# Exploring an antibody interface with MJ1618

The target is the uncharacterized protein MJ1618 from *Methanocaldococcus jannaschii*.

Target (residues unprefixed): MITMKIIKTEYDKIKPYITKDGSIIRELLHPNIYKGVKQSLAEAIVPVGSKTLLHKHYTSEEIYYILEGRGLMTLDNEKFEVKKGDTIYIPPKTPHKIENIGNVPLKILCCSYPPYSHEDTEILE

Starting Fv (heavy chain H:, light chain L:, each numbered sequentially): VH: QVQLVQSGAEVKKPGSSVKVSCKASGGDFDEATYSWVRQAPGQGLEYLGWIKRSRGLIKYNEKFKGRVTITADKSTSTAYMELSSLRSEDTAVYYCARREGEYPDDSDYGEYWGQGTMVTVSS VL: DVVMTQSPLSLPVTLGQPASISCRSSQSVEDHRGHDQLYWFQQRPGQSPRRLIYKVSNRDSGVPDRFSGSGSGTDFTLKISRVEAEDVGVYYCMQFVNRRVTFGQGTKLEIK

Here is the predicted structure of the unmutated complex.
């Protein structure tokens, strides 16, 4: 009988880091920490008045789930507003960025399959 | 324990092609990134490109676009680099390197280099 | 293209003395998620290159603690606190940002 390995991370034990664009990232789950998982989950916080860099992933698809705040999403050639509770699918090879257009920090869960990696990611601006 | 063993030295004529192999043992072949780097006699390191087979990712140094092809064969755990239209300035030692781990965190687990393959291009 | 410029290119050092090698990039080596993708390699005479430092300051397994890396933005430094005879060789910095790899020219360290 194979016993299931329990993989749990605790938010308060995850060290955040600040990106070049000022976003605060917590890698909530990534296979580099827990080998064998097939997805990655990160929390991104975009400060008021800030936006992420335009970028794409060559192989990963992403799901953004908006936890808090209001954003302006650029997805390929389309722009649209997003708010708490919204879910956005981002296909592979699709340029995207998000801007905080609200008055509170914009909090986003980012799920990636295959997991996020810098080898897979190209910055476009 | 990861080991990289490259194919033997080659002497080639200008205009021909060379294909260097890099056989890996140990680790998970598919989950690593394989890079190719060359070094002309008395010169520094020059990057050719990299491949990660499990993701289908390949990136070439644009200097060599159209002349270099990098492939990987999971069934033999072997990475390959082929350089076509050879010139005398392509005379160099060609290295394969394997990088463990996956960005974005600080937990890179290792990097391994093959012994190098001397390719001499002479008429 | 990101250009990596090392200084000095030739570094004669007395045994037991410190050594410092500078590496400057023509643009930021910070990736999308804020990590500086700056690496240091050592190539001893007649050998394959060996990675010493990954992501600016992290020593690889088996690298002596007399080697340290530091820096941020576009300016990075490799230091050897006390040079030993086995440290003879050529040292390269390397960047790996936006899927592209560029090496510095190399710094030849010699015992004088």
């Amino acid at each position: 009988m194979i016993t299931m390995k329990i993989i749990k991370t605790e938010y308060d034990k995850i060290k955040p880091y600040i990106t070049k664009d000022g976003s605060i990232i917590r890698e909530l789950l990534h296979p580099n920490i827990y080998k064998g998982v097939k997805q990655s989950l990160a929390e991104a916080i975009v400060p008021v008045g800030s936006k992420t860099l335009l970028h794409k992933h060559y192989t990963s698809e992403e799901i953004y789930y908006i936890l808090e705040g209001r954003g302006l999403m650029t997805l390929d050639n389309e722009k649209f507003e997003v708010k708490k509770g919204d879910t956005i699918y981002i296909p592979p090879k699709t340029p995207h960025k998000i801007e905080n257009i609200g008055n509170v920090p914009l909090k986003i869960l980012c799920c990636s399959y295959p997991p996020y990696s810098h080898e897979d990611t190209e910055i476009l601006e | 324990q990861v080991q990289l063993v490259q194919s033997g030295a080659e002497v080639k004529k200008p205009g021909s092609s060379v294909k260097v192999s890099c056989k890996a043992s140990g680790g998970d072949f598919d989950e690593a990134t394989y890079s190719w780097v060359r070094q002309a006699p008395g010169q520094g390191l020059e990057y050719l490109g990299w491949i990660k087979r499990s993701r289908g990712l390949i990136k070439y140094n644009e200097k060599f676009k159209g002349r270099v092809t990098i492939t990987a064969d999971k069934s033999t755990s072997t990475a390959y680099m082929e350089l076509s239209s050879l010139r005398s300035e392509d005379t160099a030692v060609y290295y394969c390197a394997r990088r463990e781990g996956e960005y974005p965190d600080d937990s890179d687990y290792g990097e391994y280099w093959g012994q190098g393959t001397m390719v001499t291009v002479s008429s | 293209d990101v250009v990596m410029t090392q200084s000095p290119l030739s570094l004669p050092v007395t045994l037991g003395q410190p050594a410092s090698i500078s590496c400057r990039s023509s643009q930021s080596v910070e990736d999308h998620r804020g990590h500086d993708q700056l690496y240091w390699f050592q190539q001893r005479p007649g050998q394959s290159p060996r990675r010493l430092i990954y992501k600016v300051s992290n020593r690889d397994s088996g690298v002596p603690d007399r080697f340290s890396g530091s820096g941020s933005g576009t300016d990075f430094t490799l230091k050897i606190s006390r040079v030993e005879a086995e440290d003879v060789g050529v040292y390269y910095c390397m960047q790996f940002v936006n899927r592209r790899v560029t090496f510095g020219q190399g710094t030849k360290l010699e015992i004088k």

All structures and outcomes here come from computational prediction, and none has been confirmed by experiment.

## CDR-H3 and the light-chain loops

Trial 1. H:Tyr103 rests against the target's Tyr116, Ser117 and His118, while L:Ser28 grazes Lys20. What does H:Y103T + L:S28E do?

Result: Predicted binding is essentially unchanged, so the starting Fv remains the working design. The threonine lies against Asn32, and the glutamate forms a salt bridge with Lys20. These contacts may offset the missing ring, or neither position may matter much.

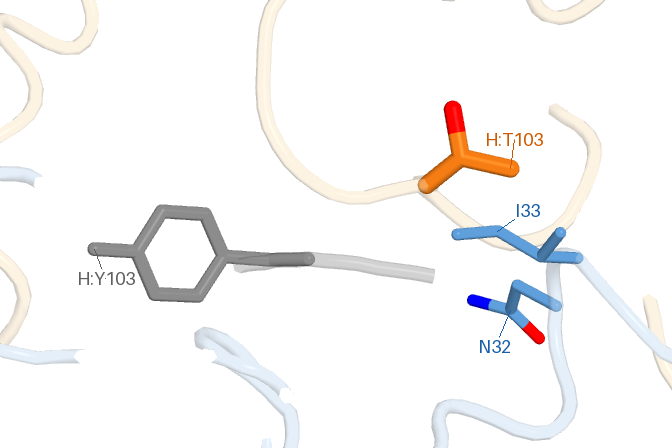
H:Y103T near target Asn32 and Ile33, with the old binder overlaid on the new pose (old side chain gray, new orange, target residues blue). Dashes in these pictures mark polar contacts in a single prediction; the text goes by what most predictions agree on, which may be fewer bonds.

Trial 2. H:Thr33 hydrogen-bonds to Glu119. L:Asn98 touches Glu122 and Ile123 and hydrogen-bonds to the latter's backbone. How does the more hydrophobic H:T33I + L:N98F fare?

Result: Predicted affinity decreases. The isoleucine still touches Glu119 and the phenylalanine Ile123, but neither side chain can hydrogen-bond, and H:Arg99 loses its salt bridge to Glu119. Stranding the target's polar groups is a likely cost.

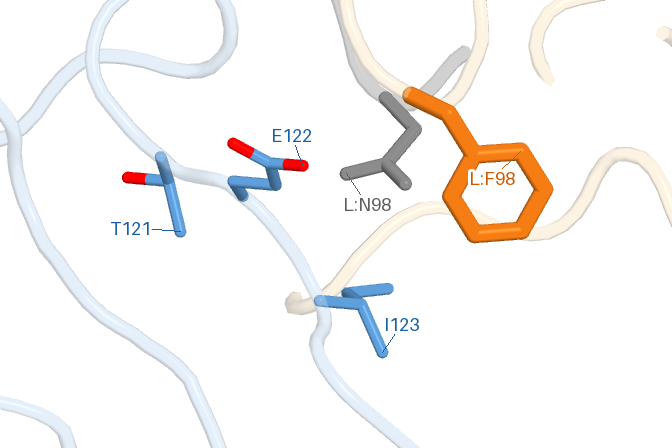
L:N98F beside target Thr121, Glu122 and Ile123.

Trial 3. H:Pro104 contacts Glu27, His30 and Tyr116, and L:Asp31 skims His118 and Ile123. L:Arg33 lies against Tyr17, Ile25 and Tyr116 and salt-bridges Glu27. What follows from H:P104T + L:D31N + L:R33L?

Result: This is a poorer predicted binder. The asparagine hydrogen-bonds to His118, but the threonine leaves Glu27 and the leucine makes only glancing contacts. Losing both partners of Glu27 may be responsible.

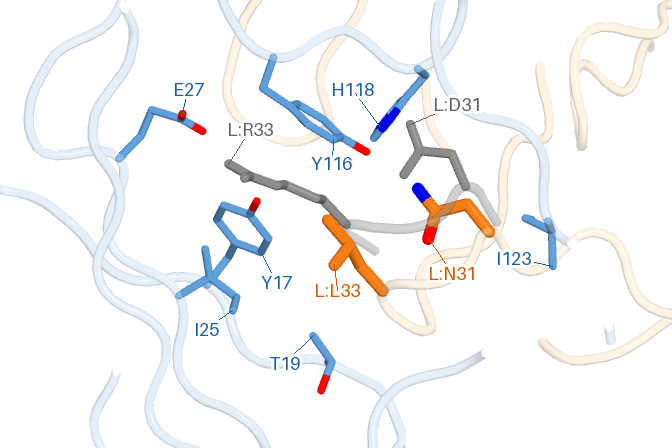
L:R33L + L:D31N with target Tyr17, Glu27, Tyr116 and His118.

Trial 4. Near the L:Arg33–Glu27 pair, L:His35 touches Tyr17. Elsewhere, L:Arg100 pairs with Glu122. What about L:R33A + L:H35I + L:R100N?

Result: The calculation disfavors it. The alanine reaches only Tyr17, and the other new residues make no lasting contact. Removing two salt bridges probably contributes.

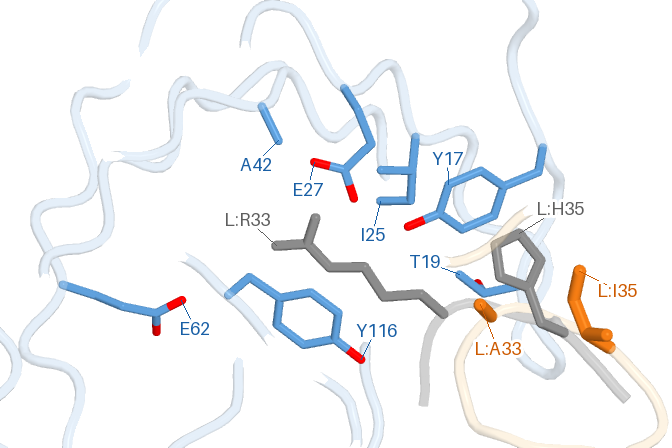
L:R33A + L:H35I with target Tyr17, Ile25, Glu27 and Tyr116.

Trial 5. H:Tyr103 and L:Arg33 both touch Tyr116, and L:Asn98 holds the Ile123 backbone. Where does H:Y103Q + L:R33L + L:N98A lead?

Result: Predicted binding is greatly reduced. The model cannot place the antibody reliably, so there are no new contacts to interpret. Disturbing three loops at once may remove too much support.

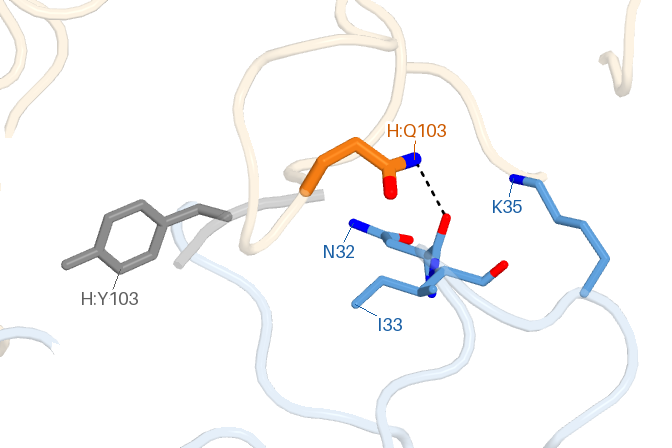
H:Y103Q near target Asn32, Ile33 and Lys35, with the old binder overlaid on the new pose.

## Around target His118 and Glu119

Trial 6. L:Glu30 hydrogen-bonds to the Lys20 backbone. L:Arg99 bonds to Tyr58 and the Glu119 backbone and salt-bridges Glu122. What happens with L:E30Q + L:R99F?

Result: Predicted affinity stays about level, and neither mutation is kept. The glutamine still touches Lys20, while the phenylalanine spreads over Tyr58 and Glu119 through Glu122. Broad packing may substitute for the arginine's polar bonds.

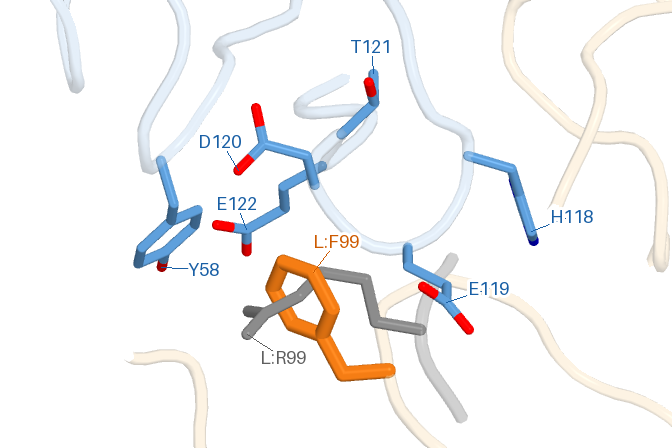
L:R99F with target Tyr58, Glu119 and Glu122.

Trial 7. H:Asp105 hydrogen-bonds to Asn32, H:Tyr109 has no stable target contact, and L:Gln37 touches His118. How does H:D105A + H:Y109L + L:Q37Y compare?

Result: The calculation has no clear preference, and the working design stands. The alanine releases Asn32, but the leucine now contacts it, perhaps compensating. The new tyrosine stays against His118.

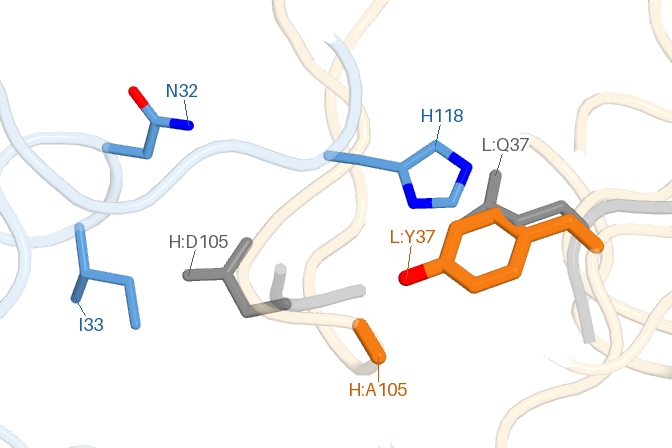
L:Q37Y + H:D105A with target Asn32, Ile33 and His118.

Trial 8. H:Arg55 hydrogen-bonds to Thr59, Ser60 and the Pro115 backbone and salt-bridges Asp120. With L:Gln37 on His118 also changing, what does H:R55K + L:Q37R do?

Result: The variant is less likely to bind, by the model. L:Arg37 still touches His118, but the lysine only brushes Thr59, Pro115 and Ser117. Charge alone may be insufficient here, since arginine's flat, branched tip can engage more partners than lysine's amine.

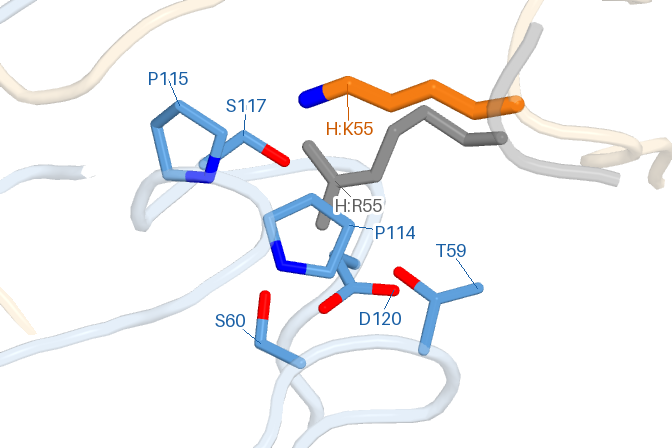
H:R55K with target Thr59, Ser60, Pro115 and Asp120.

Trial 9. H:Arg99 salt-bridges Glu119, H:Ser107 grazes Asn32, and L:Phe96 covers His118 and Glu119. What would you expect from H:R99K + H:S107Q + L:F96Y?

Result: Predicted binding is about the same, and nothing is carried forward. The lysine loses the salt bridge and the glutamine finds no partner, but the tyrosine hydrogen-bonds to Glu119, possibly making up the difference.

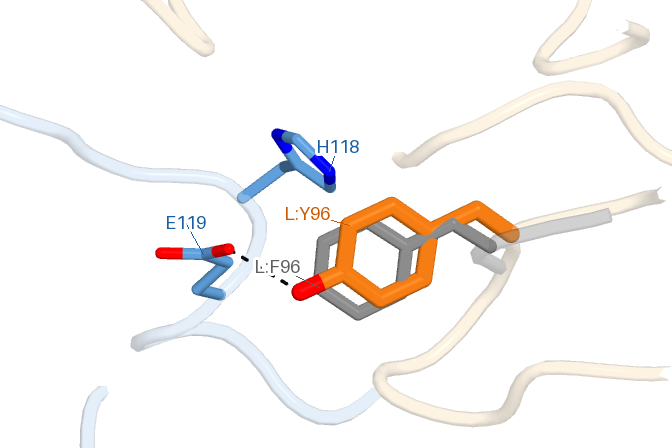
L:F96Y beside target His118 and Glu119.

Trial 10. H:Thr33 bonds to Glu119, H:Arg55 to Asp120 and its neighbors, and L:His32 to His55 and Tyr116. How does H:T33K + H:R55Y + L:H32V turn out?

Result: Predicted affinity decreases sharply, and no trustworthy arrangement of the complex emerges. Replacing three hydrogen-bonding residues together is a plausible cause, though their shares cannot be separated.

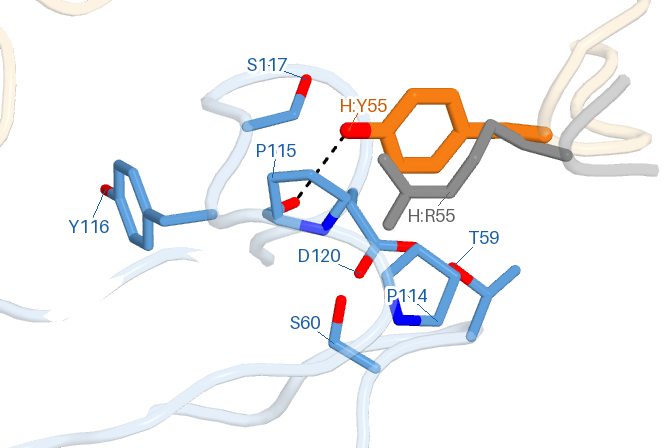
H:R55Y with target Thr59, Ser60, Pro115 and Asp120.

## Target Lys20, His55 and Tyr58

Trial 11. H:Ser54 has no lasting target contact, and L:Glu30 bonds to the Lys20 backbone. What comes of H:S54G + L:E30Q?

Result: Predicted binding is improved, and this becomes the working design. The glycine stays off the target and the glutamine only skims Lys20 and Ile123, so their contacts do not explain the gain. It may be indirect, as H:Glu102 now engages His118 and Glu119.

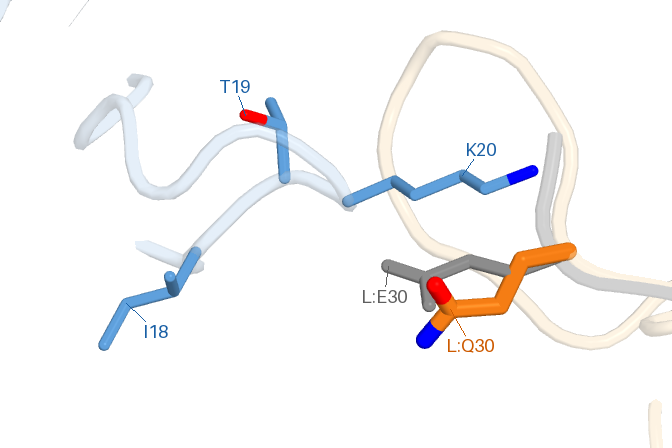
L:E30Q near target Ile18, Thr19 and Lys20.

Trial 12. H:Asp105 bonds to Asn32, L:Gln37 touches His118, and L:Arg99 links Tyr58, Glu119 and Glu122. What is the effect of H:D105G + L:Q37Y + L:R99G?

Result: It is probably a poorer predicted binder and is set aside. The tyrosine keeps His118, but H:Gly105 loses Asn32 and L:Gly99 scarcely reaches Tyr58 and Thr121. Glycine offers no side-chain packing in exchange for the lost bonds, which may be the problem.

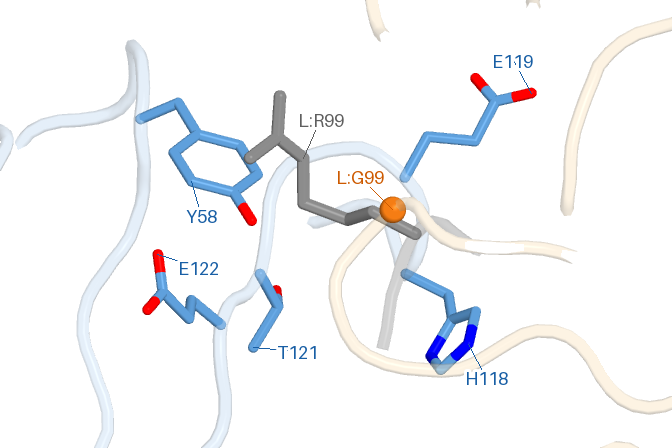
L:R99G with target Tyr58, Glu119, Thr121 and Glu122.

Trial 13. L:His32 bonds to His55 and Tyr116 and touches Thr121 and Ile123, while L:Arg99 retains its polar network. What if both become aliphatic, in L:H32I + L:R99L?

Result: Predicted affinity increases, and both mutations are kept. The isoleucine nestles among Leu53, His55, Tyr116, Thr121 and Ile123, and the leucine meets Tyr58 and Glu122. The largely nonpolar patch around L:Ile32 may suit a hydrocarbon side chain. Valine in trial 10 was shorter and came with two other substantial changes.

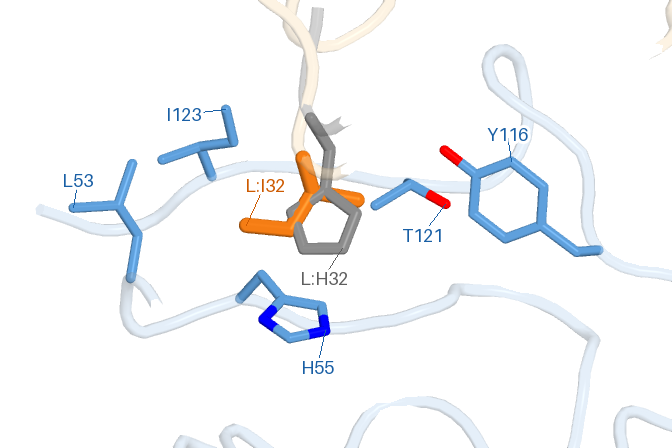
L:H32I among target Leu53, His55, Tyr116, Thr121 and Ile123.

Trial 14. H:Lys52 salt-bridges Glu119, L:Gln37 touches His118, and L:Leu99 contacts Tyr58 and Glu122. How does H:K52N + L:Q37Y + L:L99I do?

Result: It is slightly favored by the calculation and becomes the working design. The asparagine hardly reaches Glu119, the tyrosine keeps His118, and the isoleucine keeps only Tyr58. Gains elsewhere, including a salt bridge from H:Asp106 to Lys15, may tip the balance.

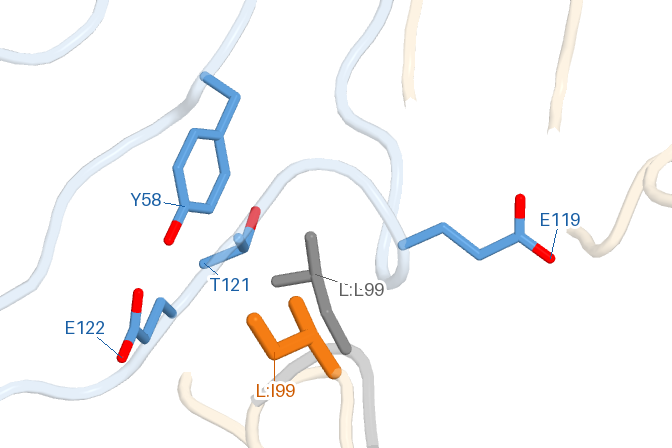
L:L99I with target Tyr58, Glu119 and Glu122.

Trial 15. H:Gly101 has no stable target contact, L:Tyr37 rests on His118, and L:Ile99 on Tyr58. What happens with H:G101E + L:Y37Q + L:I99R, which includes two reversions?

Result: This is a better predicted binder, and all three mutations enter the working design. The arginine regains its bonds to Tyr58, Glu119 and Glu122, the glutamine touches His118, and the glutamate stays clear of the target. The restored network may help, although arginine is not tested alone and trial 13 gained while removing it.

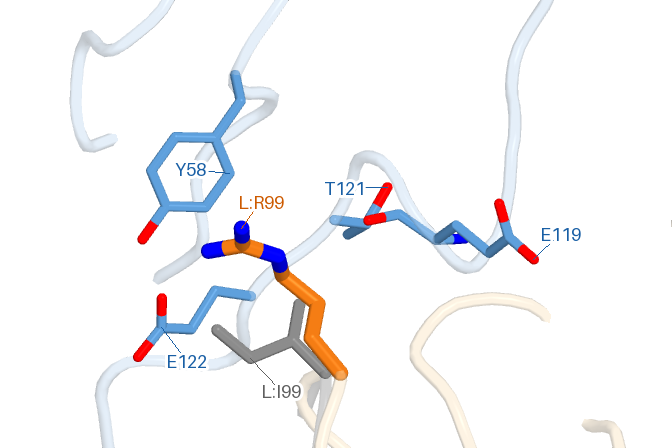
L:I99R with target Tyr58, Glu119 and Glu122.

## CDR-H2 and the light-chain contacts

Trial 16. H:Leu57 lies against Thr59, Glu119 and Asp120. L:Gln30 now bonds to the Ile18 and Lys20 backbones, and L:Arg33 pairs with Glu27. What does H:L57S + L:Q30D + L:R33W bring?

Result: Predicted binding is much reduced, and the mutations are dropped. The aspartate salt-bridges Lys20 and the tryptophan covers Tyr17 and Tyr116 through His118, but the serine only grazes Thr59. The new contacts apparently cannot replace the leucine's packing, the backbone bonds and the Glu27 pair.

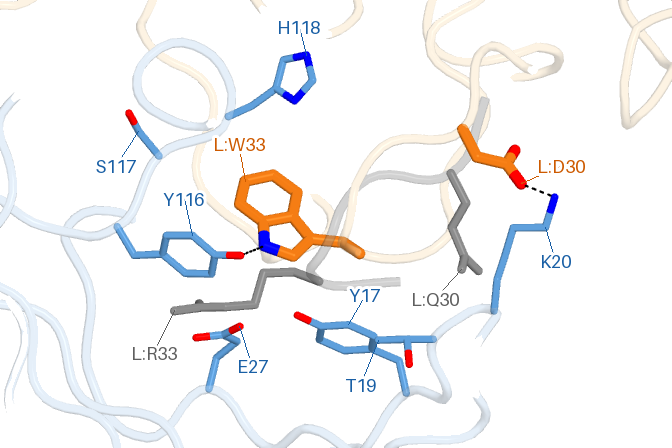
L:R33W + L:Q30D with target Tyr17, Lys20, Glu27 and Tyr116.

Trial 17. H:Trp50 presses against Glu119, L:Val97 brushes His118, and L:Arg99 bonds to Tyr58, Glu119 and Glu122. How does H:W50S + L:V97L + L:R99I fare?

Result: It is strongly disfavored by the calculation. The serine loses the target, the leucine makes only faint contacts, and the isoleucine holds just Tyr58. Because L:Ile99 was tolerated in trial 14, suspicion falls on removing the large ring beside Glu119, perhaps compounded by losing the arginine.

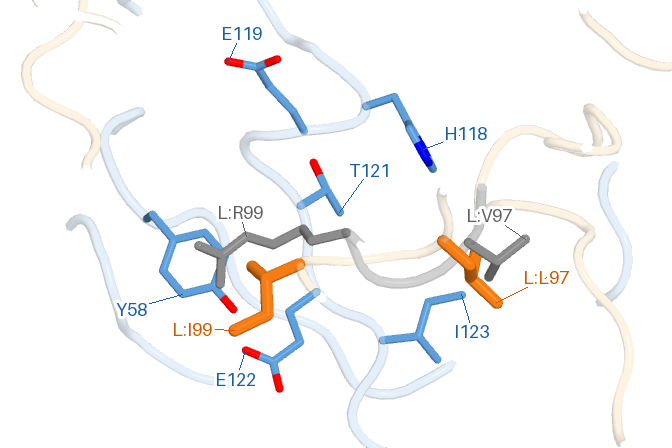
L:R99I + L:V97L with target Tyr58, His118, Glu119 and Glu122.

## The whole interface

The best design comes from trial 15 and is a far better predicted binder than the start. It carries H:K52N + H:S54G + H:G101E + L:E30Q + L:H32I.

Its sequence: VH: QVQLVQSGAEVKKPGSSVKVSCKASGGDFDEATYSWVRQAPGQGLEYLGWINRGRGLIKYNEKFKGRVTITADKSTSTAYMELSSLRSEDTAVYYCARREEEYPDDSDYGEYWGQGTMVTVSS VL: DVVMTQSPLSLPVTLGQPASISCRSSQSVQDIRGHDQLYWFQQRPGQSPRRLIYKVSNRDSGVPDRFSGSGSGTDFTLKISRVEAEDVGVYYCMQFVNRRVTFGQGTKLEIK

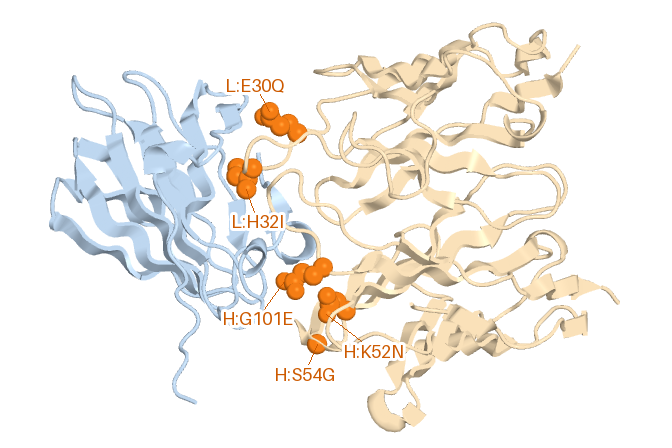
The final complex, target pale blue and binder pale orange, with side chains that differ from the start as orange spheres.

What does MJ1618 want from a binder? Every trial combines mutations, so preferences at single positions are inferences. The predictions favor surrounding target Glu119 with a small hydrogen-bond donor, H:Thr33, and the bulky H:Trp50, H:Leu57 and L:Phe96. They also favor arginines facing the target's acids, especially H:Arg55 at Asp120 and L:Arg33 at Glu27. Aliphatic L:Ile32 appears to suit the patch at Leu53, His55 and Tyr116, while the amides of L:Asn98 and L:Gln30 engage target backbone.

There is more latitude at H:103, H:105 and L:99. The best design has arginine at L:99, but hydrophobic residues that reach Tyr58 can also serve.

The predictions argue against replacing H:Arg55, even with lysine, or exchanging L:Arg33, H:Thr33 or L:Asn98 for nonpolar residues. They also disfavor designs that shrink H:Trp50 or H:Leu57 to serine.